The target is an HTH hxlR-type domain-containing protein from bacteria.

Target sequence: MTKKLDYEYCKAAPMLEWMGNKWALVVLLKVSENEPVRFNELYRTIPAISEKVLSQVLRQLYTDGILDRQLYPDVPPRVEYSVSDFGKTLLPHVKALINWGRENFDQIMSNRQKNQN

Starting minibinder: MEELREDIKRLLEEGPTRESARELFVKQFKKFVEEYGEDVDVESFLAYLSPEEKRLLAELAIEIFGGPDEGPDLIDDAAEEARAELRAERAR

Co-folded model of the target and the binder:
């Protein structure tokens, strides 16, 4: 962000940063559907994601306060994820965006075919 | 995790590289999974480290990357590799 960006969008930069990972919204929704949930439980629900990418996405969502990460004093410590109260304010917007994608899937694919020749 | 502490100290003395650090953490994460089962993850591993081990990990990250924030990324890479090796071993 080195030049005059339209400042109307600059405060969205933290969100745009983690949304750059195609898995970010899927991970958030999967946590919301399975909370509280451990890493390996999540991993098994998301085919094709790598363990590294899942870990990176979870850490980013926790760092931005969208997920809670709970440590339990087991040996070794057990770690569980859930959507934070703050993250719950985001969920309706994510669900709306995903629903738009589902409702318009056929149109998007038709447009792609047409514009590819 | 006495072995981990000494291994990190030795790497710091020798001049650590991304590769040597990754190899160390692949070994250590494999042992962690073997000891505690496949339900553990990188955050469990990081939380299990003693305060001294966390400090040494931060020093290692500074030496390799110029800052402490990249330590978890190194461990993420190592954990993925360690799990792949364990899966290959169990497929035999």
């Amino acid at each position: 962000m080195t030049k005059k960006l339209d400042y109307e969008y600059c405060k969205a930069a933290p969100m745009l940063e983690w949304m750059g990972n195609k898995w970010a919204l899927v991970v958030l929704l999967k946590v919301s559907e399975n909370e509280p949930v451990r890493f390996n439980e999540l991993y098994r629900t998301i085919p094709a994601i790598s363990e590294k990418v899942l870990s990176q996405v979870l850490r980013q969502l926790y760092t931005d306060g969208i997920l809670d990460r709970q440590l339990y004093p087991d040996v070794p410590p057990r770690v569980e994820y859930s959507v934070s109260d703050f993250g719950k304010t985001l969920l309706p917007h994510v669900k709306a965006l995903i629903n738009w994608g589902r409702e318009n899937f056929d149109q998007i694919m038709s447009n792609r075919q047409k514009n590819q020749n | 995790m006495e072995e981990l502490r000494e291994d990190i100290k030795r790497l710091l003395e020798e001049g650590p590289t991304r590769e040597s650090a990754r190899e160390l953490f692949v070994k250590q994460f494999k042992k962690f999974v073997e000891e505690y089962g496949e339900d553990v993850d990188v955050e469990s591993f990081l939380a299990y480290l003693s305060p001294e081990e966390k400090r040494l990990l931060a020093e290692l990250a500074i030496e390799i990357f110029g800052g402490p924030d990249e330590g978890p990324d190194l461990i993420d890479d190592a954990a993925e590799e360690a799990r792949a090796e364990l899966r290959a071993e169990r497929a035999r």

All structures and binding outcomes here are computed predictions; none has been measured in an experiment.

## Variant 1: D73→N

D73→N, in helix 5 of the binder, is predicted to be neutral. Aspartate and asparagine both only graze target Q56 and R59, so the lost charge seems to matter little. Binder E80 also loses a hydrogen bond to the backbone of target K52. The starting design remains the template, the best design so far.

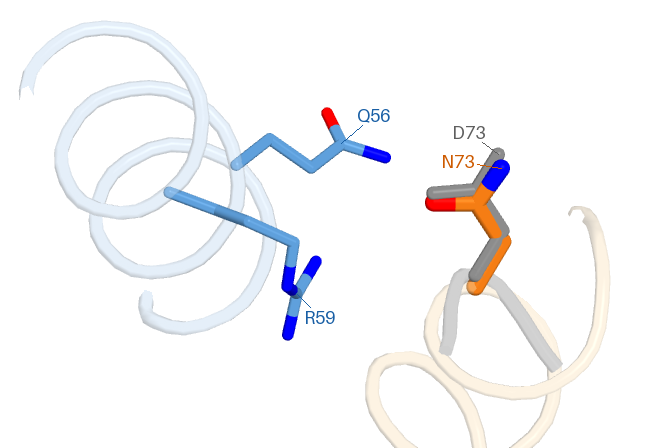
D73→N near target Q56 and R59, with the old side chain in gray, the new one in orange and target residues in blue. Dashes in these pictures mark polar contacts in a single prediction; the text follows the consensus of the predictions, so the two can differ.

## Variant 2: V40→K/D41→Q

With V40→K/D41→Q, computed binding goes down sharply, and the binder has no reliable placement on the target. In the template, these loop residues lie by target F39, against which D41 packs, and N40 and P76, which V40 brushes. Making the loop more positive may be unfavorable near target R38, but the two mutations cannot be judged separately.

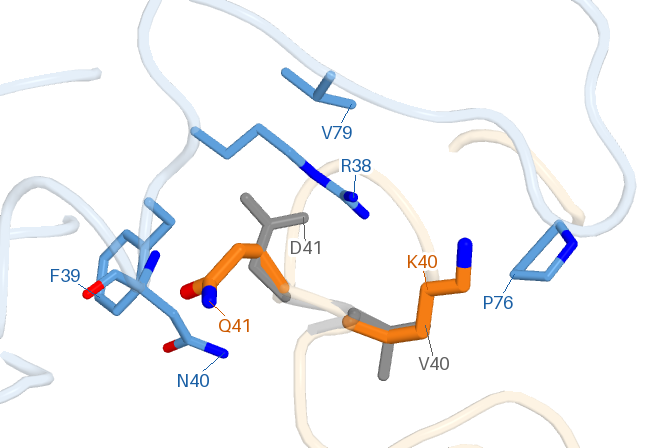
V40→K/D41→Q laid onto the template's pose, with target R38, F39, N40, P76 and V79.

## Variant 3: V26→T/D73→N

The modelled interface improves with V26→T/D73→N. Binder position 26, in helix 2, makes no lasting target contact as either residue, and N73 again only skims target Q56 and R59. Since D73→N alone is neutral, the difference points to T26, though the contacts do not explain it. Both mutations enter the template.

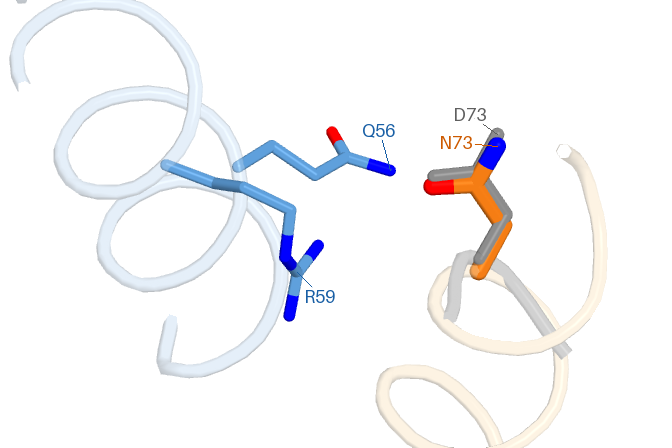
D73→N beside target Q56 and R59.

## Variant 4: R83→Q

R83→Q is predicted to be deleterious. Binder R83, in helix 5, forms a salt bridge with target E51; glutamine still packs there but has no charge to pair with it. That is the likely cost. The binder loop gains hydrogen bonds to target F39 and N40, while helix 3 loses packing on target R69 and L71.

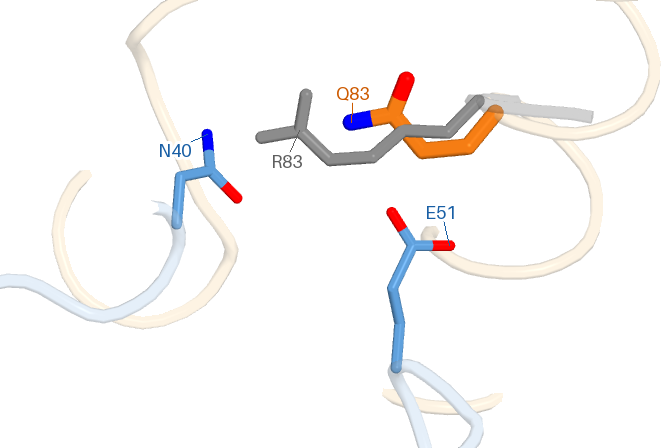
R83→Q with target N40 and E51.

## Variant 5: E80→I

Computed binding goes down with E80→I. The glutamate, in binder helix 5, lightly touches target S50, E51 and K52, whereas isoleucine packs on K52. A branched hydrocarbon may suit this polar patch poorly. Binder A47 and R83 also lose packing on target L71 and E51, respectively, although binder D39 gains a salt bridge with target R38.

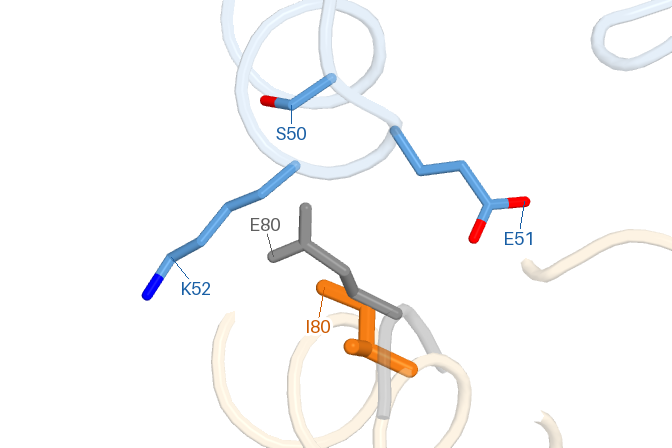
E80→I beside target S50, E51 and K52.

## Variant 6: D39→W/A47→T

Under D39→W/A47→T, the modelled interface deteriorates. Binder D39 has a backbone hydrogen bond to target R38 and a salt bridge with target R44; tryptophan gives up both and lies against target P76, P77 and R78. In binder helix 3, T47 keeps alanine's contact with target P77 but not with L71. Either mutation could be responsible.

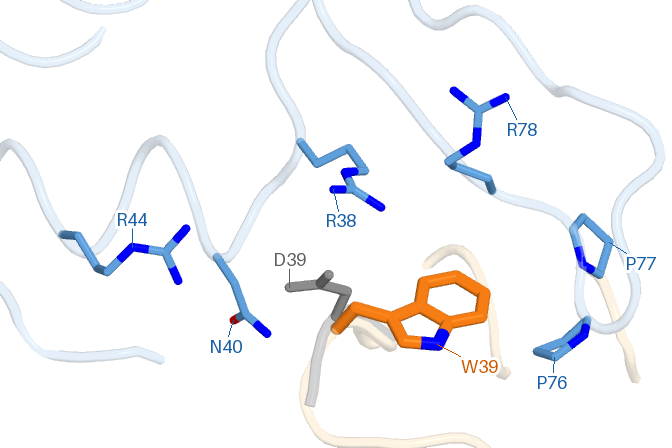
D39→W with target R38, N40, R44, P76, P77 and R78.

## Variant 7: D76→A

D76→A is predicted to be beneficial and is carried into the template. The aspartate, in binder helix 5, has a hydrogen bond to target S55 and a salt bridge with target R59; alanine instead packs on target E51 and K52. A small, uncharged residue may let the helix settle near the acidic E51.

Contacts shift elsewhere too. Binder D39 and D41 gain salt bridges with target R38, and binder V40 replaces E38 in bonding to target N40 through its backbone. Binder E43 loses its salt bridge with target R59 and its packing on R69. The benefit may come from this wider adjustment.

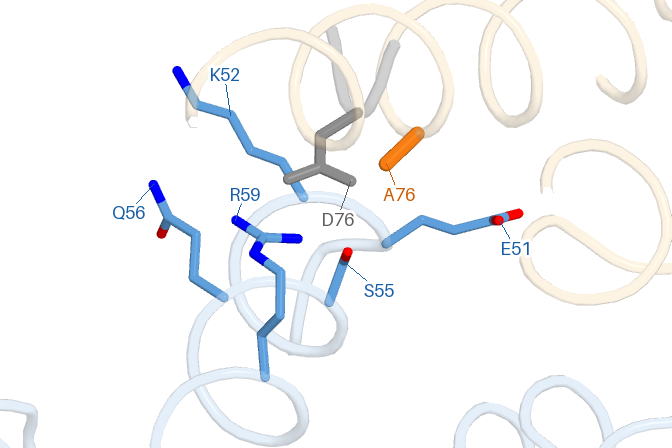
D76→A among target E51, K52, S55, Q56 and R59.

## Variant 8: Y36→F/R83→K

Y36→F/R83→K leaves computed binding about level, so the template stays. In binder helix 2, F36 packs on target V75 and P76 as tyrosine does. Binder K83 keeps the salt bridge with target E51, packs against it and adds a hydrogen bond to target N40. Both mutations preserve the main chemistry of the original residue.

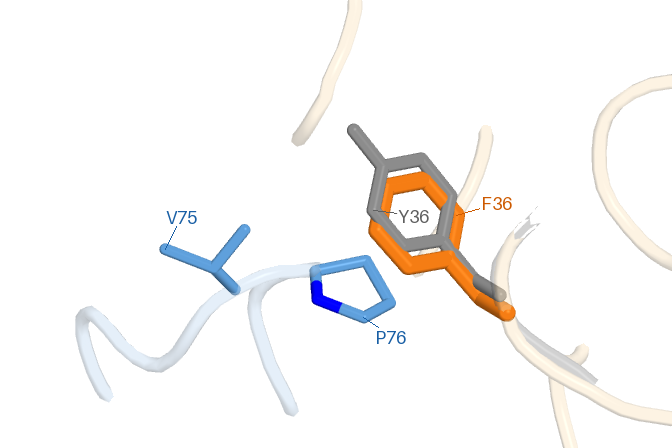
Y36→F against target V75 and P76.

## Variant 9: N73→R

The modelled interface deteriorates markedly with N73→R. In the current template, binder N73 packs on target K52 and Q56 and forms a hydrogen bond with R59. Arginine keeps only the packing on K52 and brings its positive charge close to that lysine, making repulsion a likely cause.

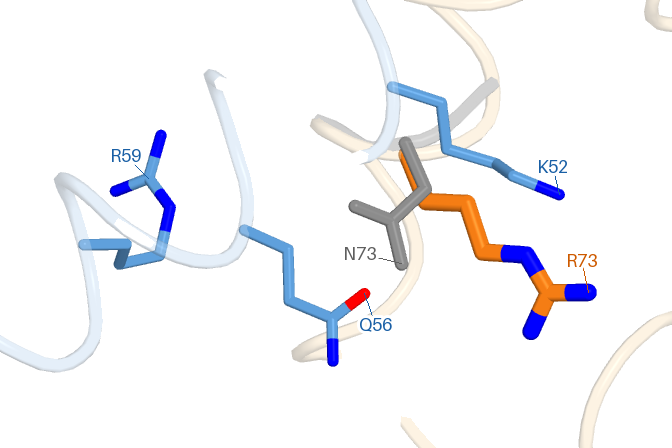
N73→R near target K52, Q56 and R59.

## Variant 10: R83→K

On its own, R83→K is predicted to be neutral and is not adopted. Binder K83 retains the salt bridge with target E51 and adds a hydrogen bond to target N40. Set beside the result for glutamine, this suggests that positive charge matters more here than arginine's particular shape.

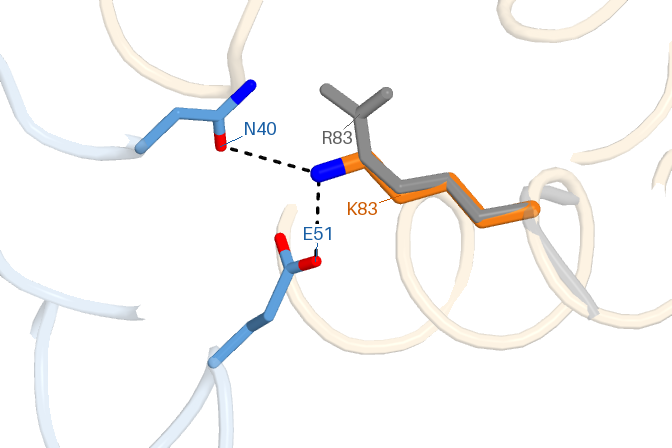
R83→K with target N40 and E51.

## Variant 11: E43→K

E43→K sends computed binding steeply down, leaving the complex without a dependable pose. Binder E43, in helix 3, packs on target F39, V79 and Y81, forms a salt bridge with R69 and has a hydrogen bond to Y81. Reversing its charge probably turns the attraction to R69 into repulsion at a closely fitted site.

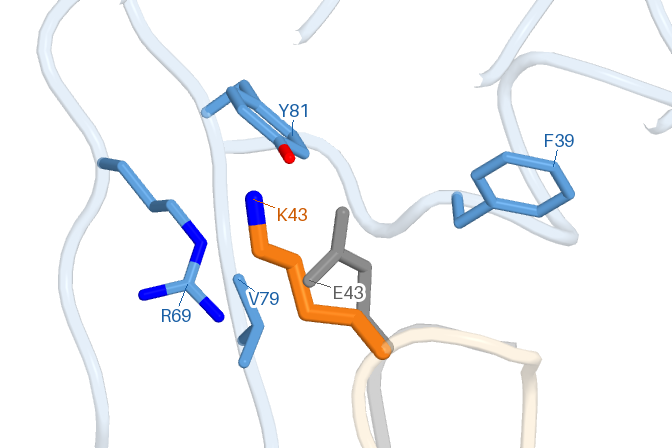
E43→K laid onto the template's pose, with target F39, R69, V79 and Y81.

## Variant 12: Y36→L/Y48→F

Y36→L/Y48→F is predicted to be strongly deleterious, and no binding arrangement emerges with confidence. In the template, binder Y36 covers target V75 and P76, while binder Y48, in helix 3, covers P76 and P77. Aromatic rings pack well on prolines. The pair removes one ring and the other's hydroxyl, and this variant cannot separate their effects.

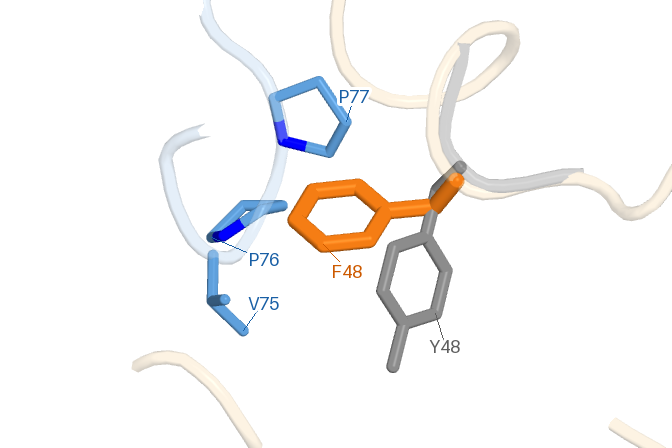
Y48→F laid onto the template's pose, beside target V75, P76 and P77.

## Variant 13: E80→R

With E80→R, the modelled interface deteriorates. Binder E80 now packs on target E51 and forms a hydrogen bond with its backbone; arginine hardly reaches it and makes no salt bridge despite the opposite charge. Binder D39 also loses its backbone bond to target R38, and binder A76 its packing on E51. Glutamate can accept a backbone hydrogen bond, which may be why it fares better than arginine or isoleucine.

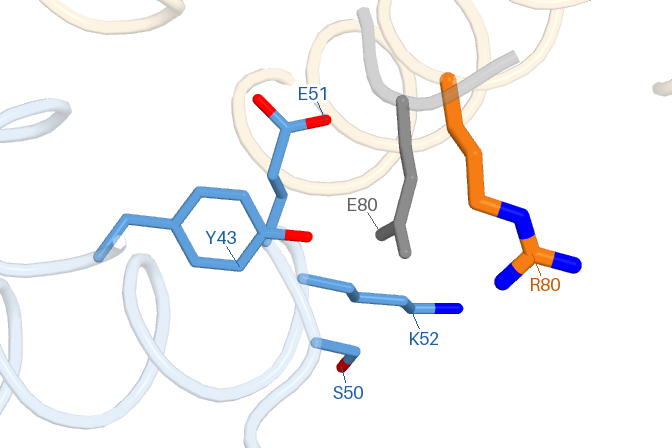
E80→R among target Y43, S50, E51 and K52.

## Variant 14: Y36→F

Computed binding is essentially unchanged by Y36→F alone, and the template keeps its tyrosine. Phenylalanine makes the same contacts with target V75 and P76, so the hydroxyl appears dispensable against this nonpolar loop.

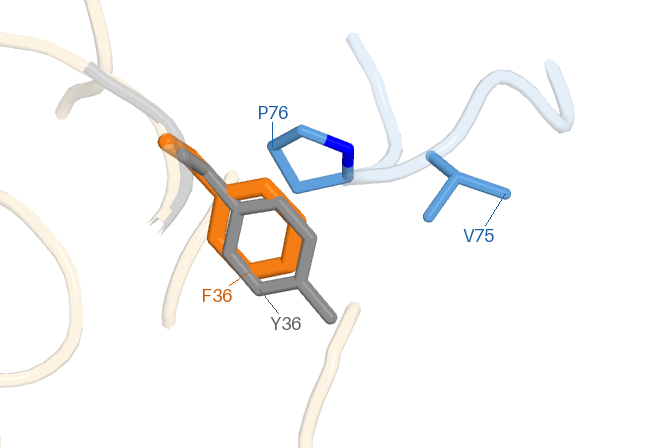
Y36→F beside target V75 and P76.

## Variant 15: D41→Y

D41→Y makes computed binding go down substantially. Binder D41 forms a salt bridge with target R38 and a hydrogen bond to the backbone of target N40. Tyrosine loses both, keeps the packing on target F39 and N40, and extends to Y43 and E51.

Binder D39 and V42 gain contacts with target N40 and E51, respectively, but the backbone hydrogen bonds of binder D39 and V40 go, as does the packing of binder E43 on target V79. The bulky ring seems to disrupt a polar network that extra packing cannot replace.

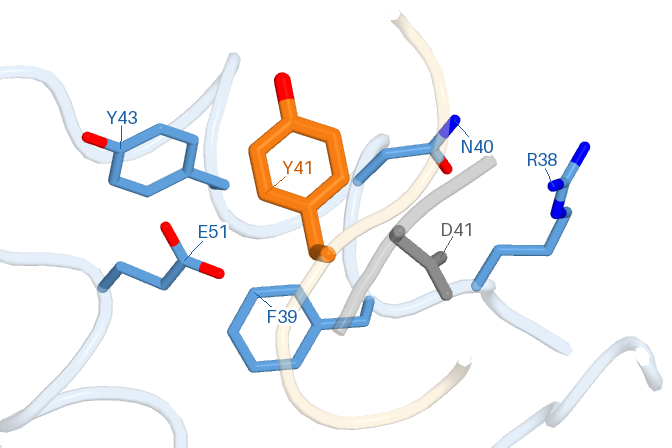
D41→Y with target R38, F39, N40, Y43 and E51.

## Variant 16: Y36→L

The modelled interface deteriorates severely with Y36→L, and the binder's placement becomes uncertain. Since phenylalanine is tolerated, packing on target V75 and P76 appears to need a flat aromatic ring, with hydrophobicity alone insufficient. This mutation is enough to account for variant 12, leaving the effect of Y48→F unknown.

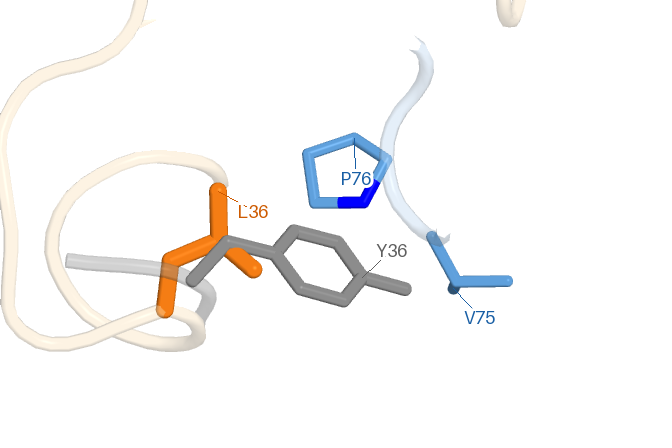
Y36→L laid onto the template's pose, against target V75 and P76.

## Variant 17: D39→N/R83→L

D39→N/R83→L is predicted to be deleterious. Binder N39 loses aspartate's salt bridge and backbone hydrogen bond with target R38, and only skims R38, N40 and R44. Binder L83 scarcely meets target E51, the arginine's salt-bridge partner. Each mutation removes a charge pair, so both may contribute.

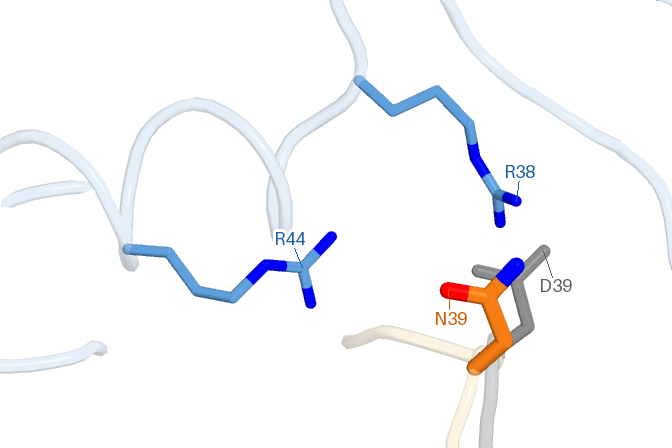
D39→N near target R38 and R44.

## Variant 18: N73→F

Computed binding goes up with N73→F, which joins the template. Binder F73 gives up asparagine's hydrogen bond to target R59 but packs across K52, S55, Q56 and R59, while binder A76 loses contact with K52. Long polar side chains offer hydrocarbon surface too, and the ring probably exploits it without the repulsion that arginine brings.

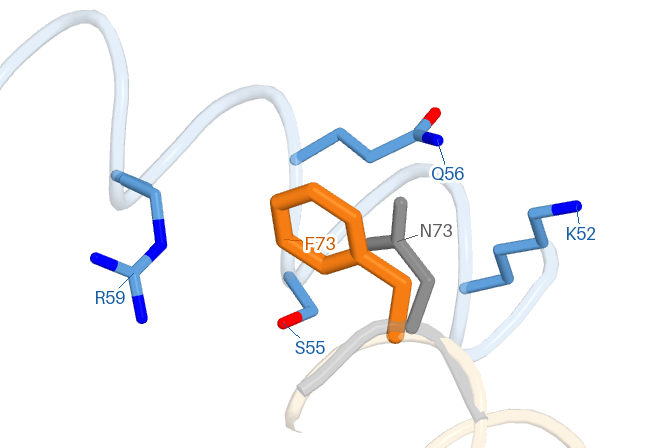
N73→F against target K52, S55, Q56 and R59.

## Variant 19: E38→A/R83→I

E38→A/R83→I is predicted to be highly deleterious. Binder E38 only brushes target N40, and alanine makes no lasting contact. Binder I83 loses arginine's hydrogen bond to N40 and salt bridge with target E51.

Binder F73 also comes off target S55 and R59, binder D39 loses its backbone bond to N40, and binder R18 approaches the like-charged target K52. A new backbone bond from binder D69 to target R59 does not appear to compensate. Losing the charge at 83 fits earlier results, but E38→A may share the responsibility.

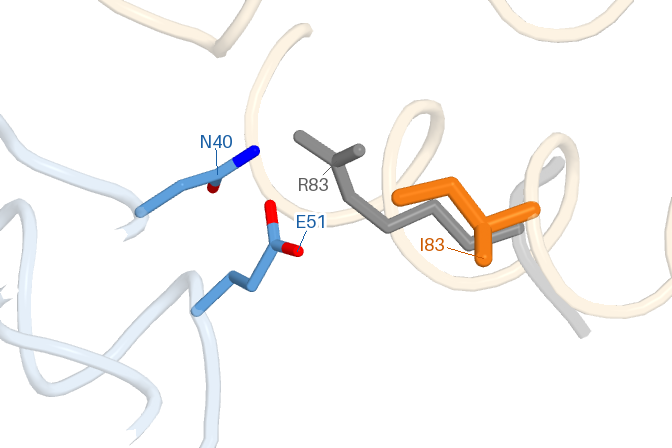
R83→I with target N40 and E51.

## Final design

The best design is variant 18, which differs from the start by V26→T/D73→F/D76→A. Its computed binding is far better than the starting design's, and its interface is predicted with confidence.

Final sequence: MEELREDIKRLLEEGPTRESARELFTKQFKKFVEEYGEDVDVESFLAYLSPEEKRLLAELAIEIFGGPDEGPFLIADAAEEARAELRAERAR

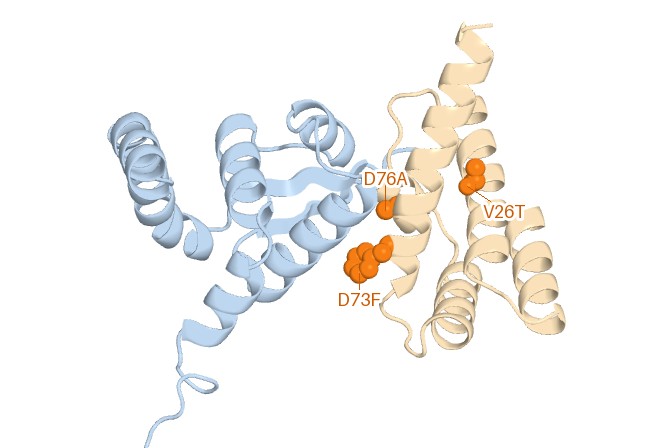
The final complex, with the target in pale blue, the binder in pale orange and side chains that differ from the start as orange spheres.

## What the predictions favor

Against the target's V75–P77 loop, the predictions favor an aromatic ring at binder position 36, either tyrosine or phenylalanine, and disfavor leucine. Binder F32, A47 and Y48 also pack on this loop, and S44 bonds to its backbone, though none is tested alone.

Around target R38, F39, N40, R44 and R69, they favor acidic residues at binder positions 39, 41 and 43. Tyrosine at 41 and lysine at 43 are especially costly; the evidence for D39 comes only from paired mutations.

Along the target's S50–R59 stretch, they favor phenylalanine at binder position 73, a small alanine at 76, glutamate at 80, and arginine or lysine at 83 to pair with target E51. They weigh against arginine at 73, isoleucine or arginine at 80, and an uncharged residue at 83. Away from the interface, binder T26 is favored for reasons the contacts do not show.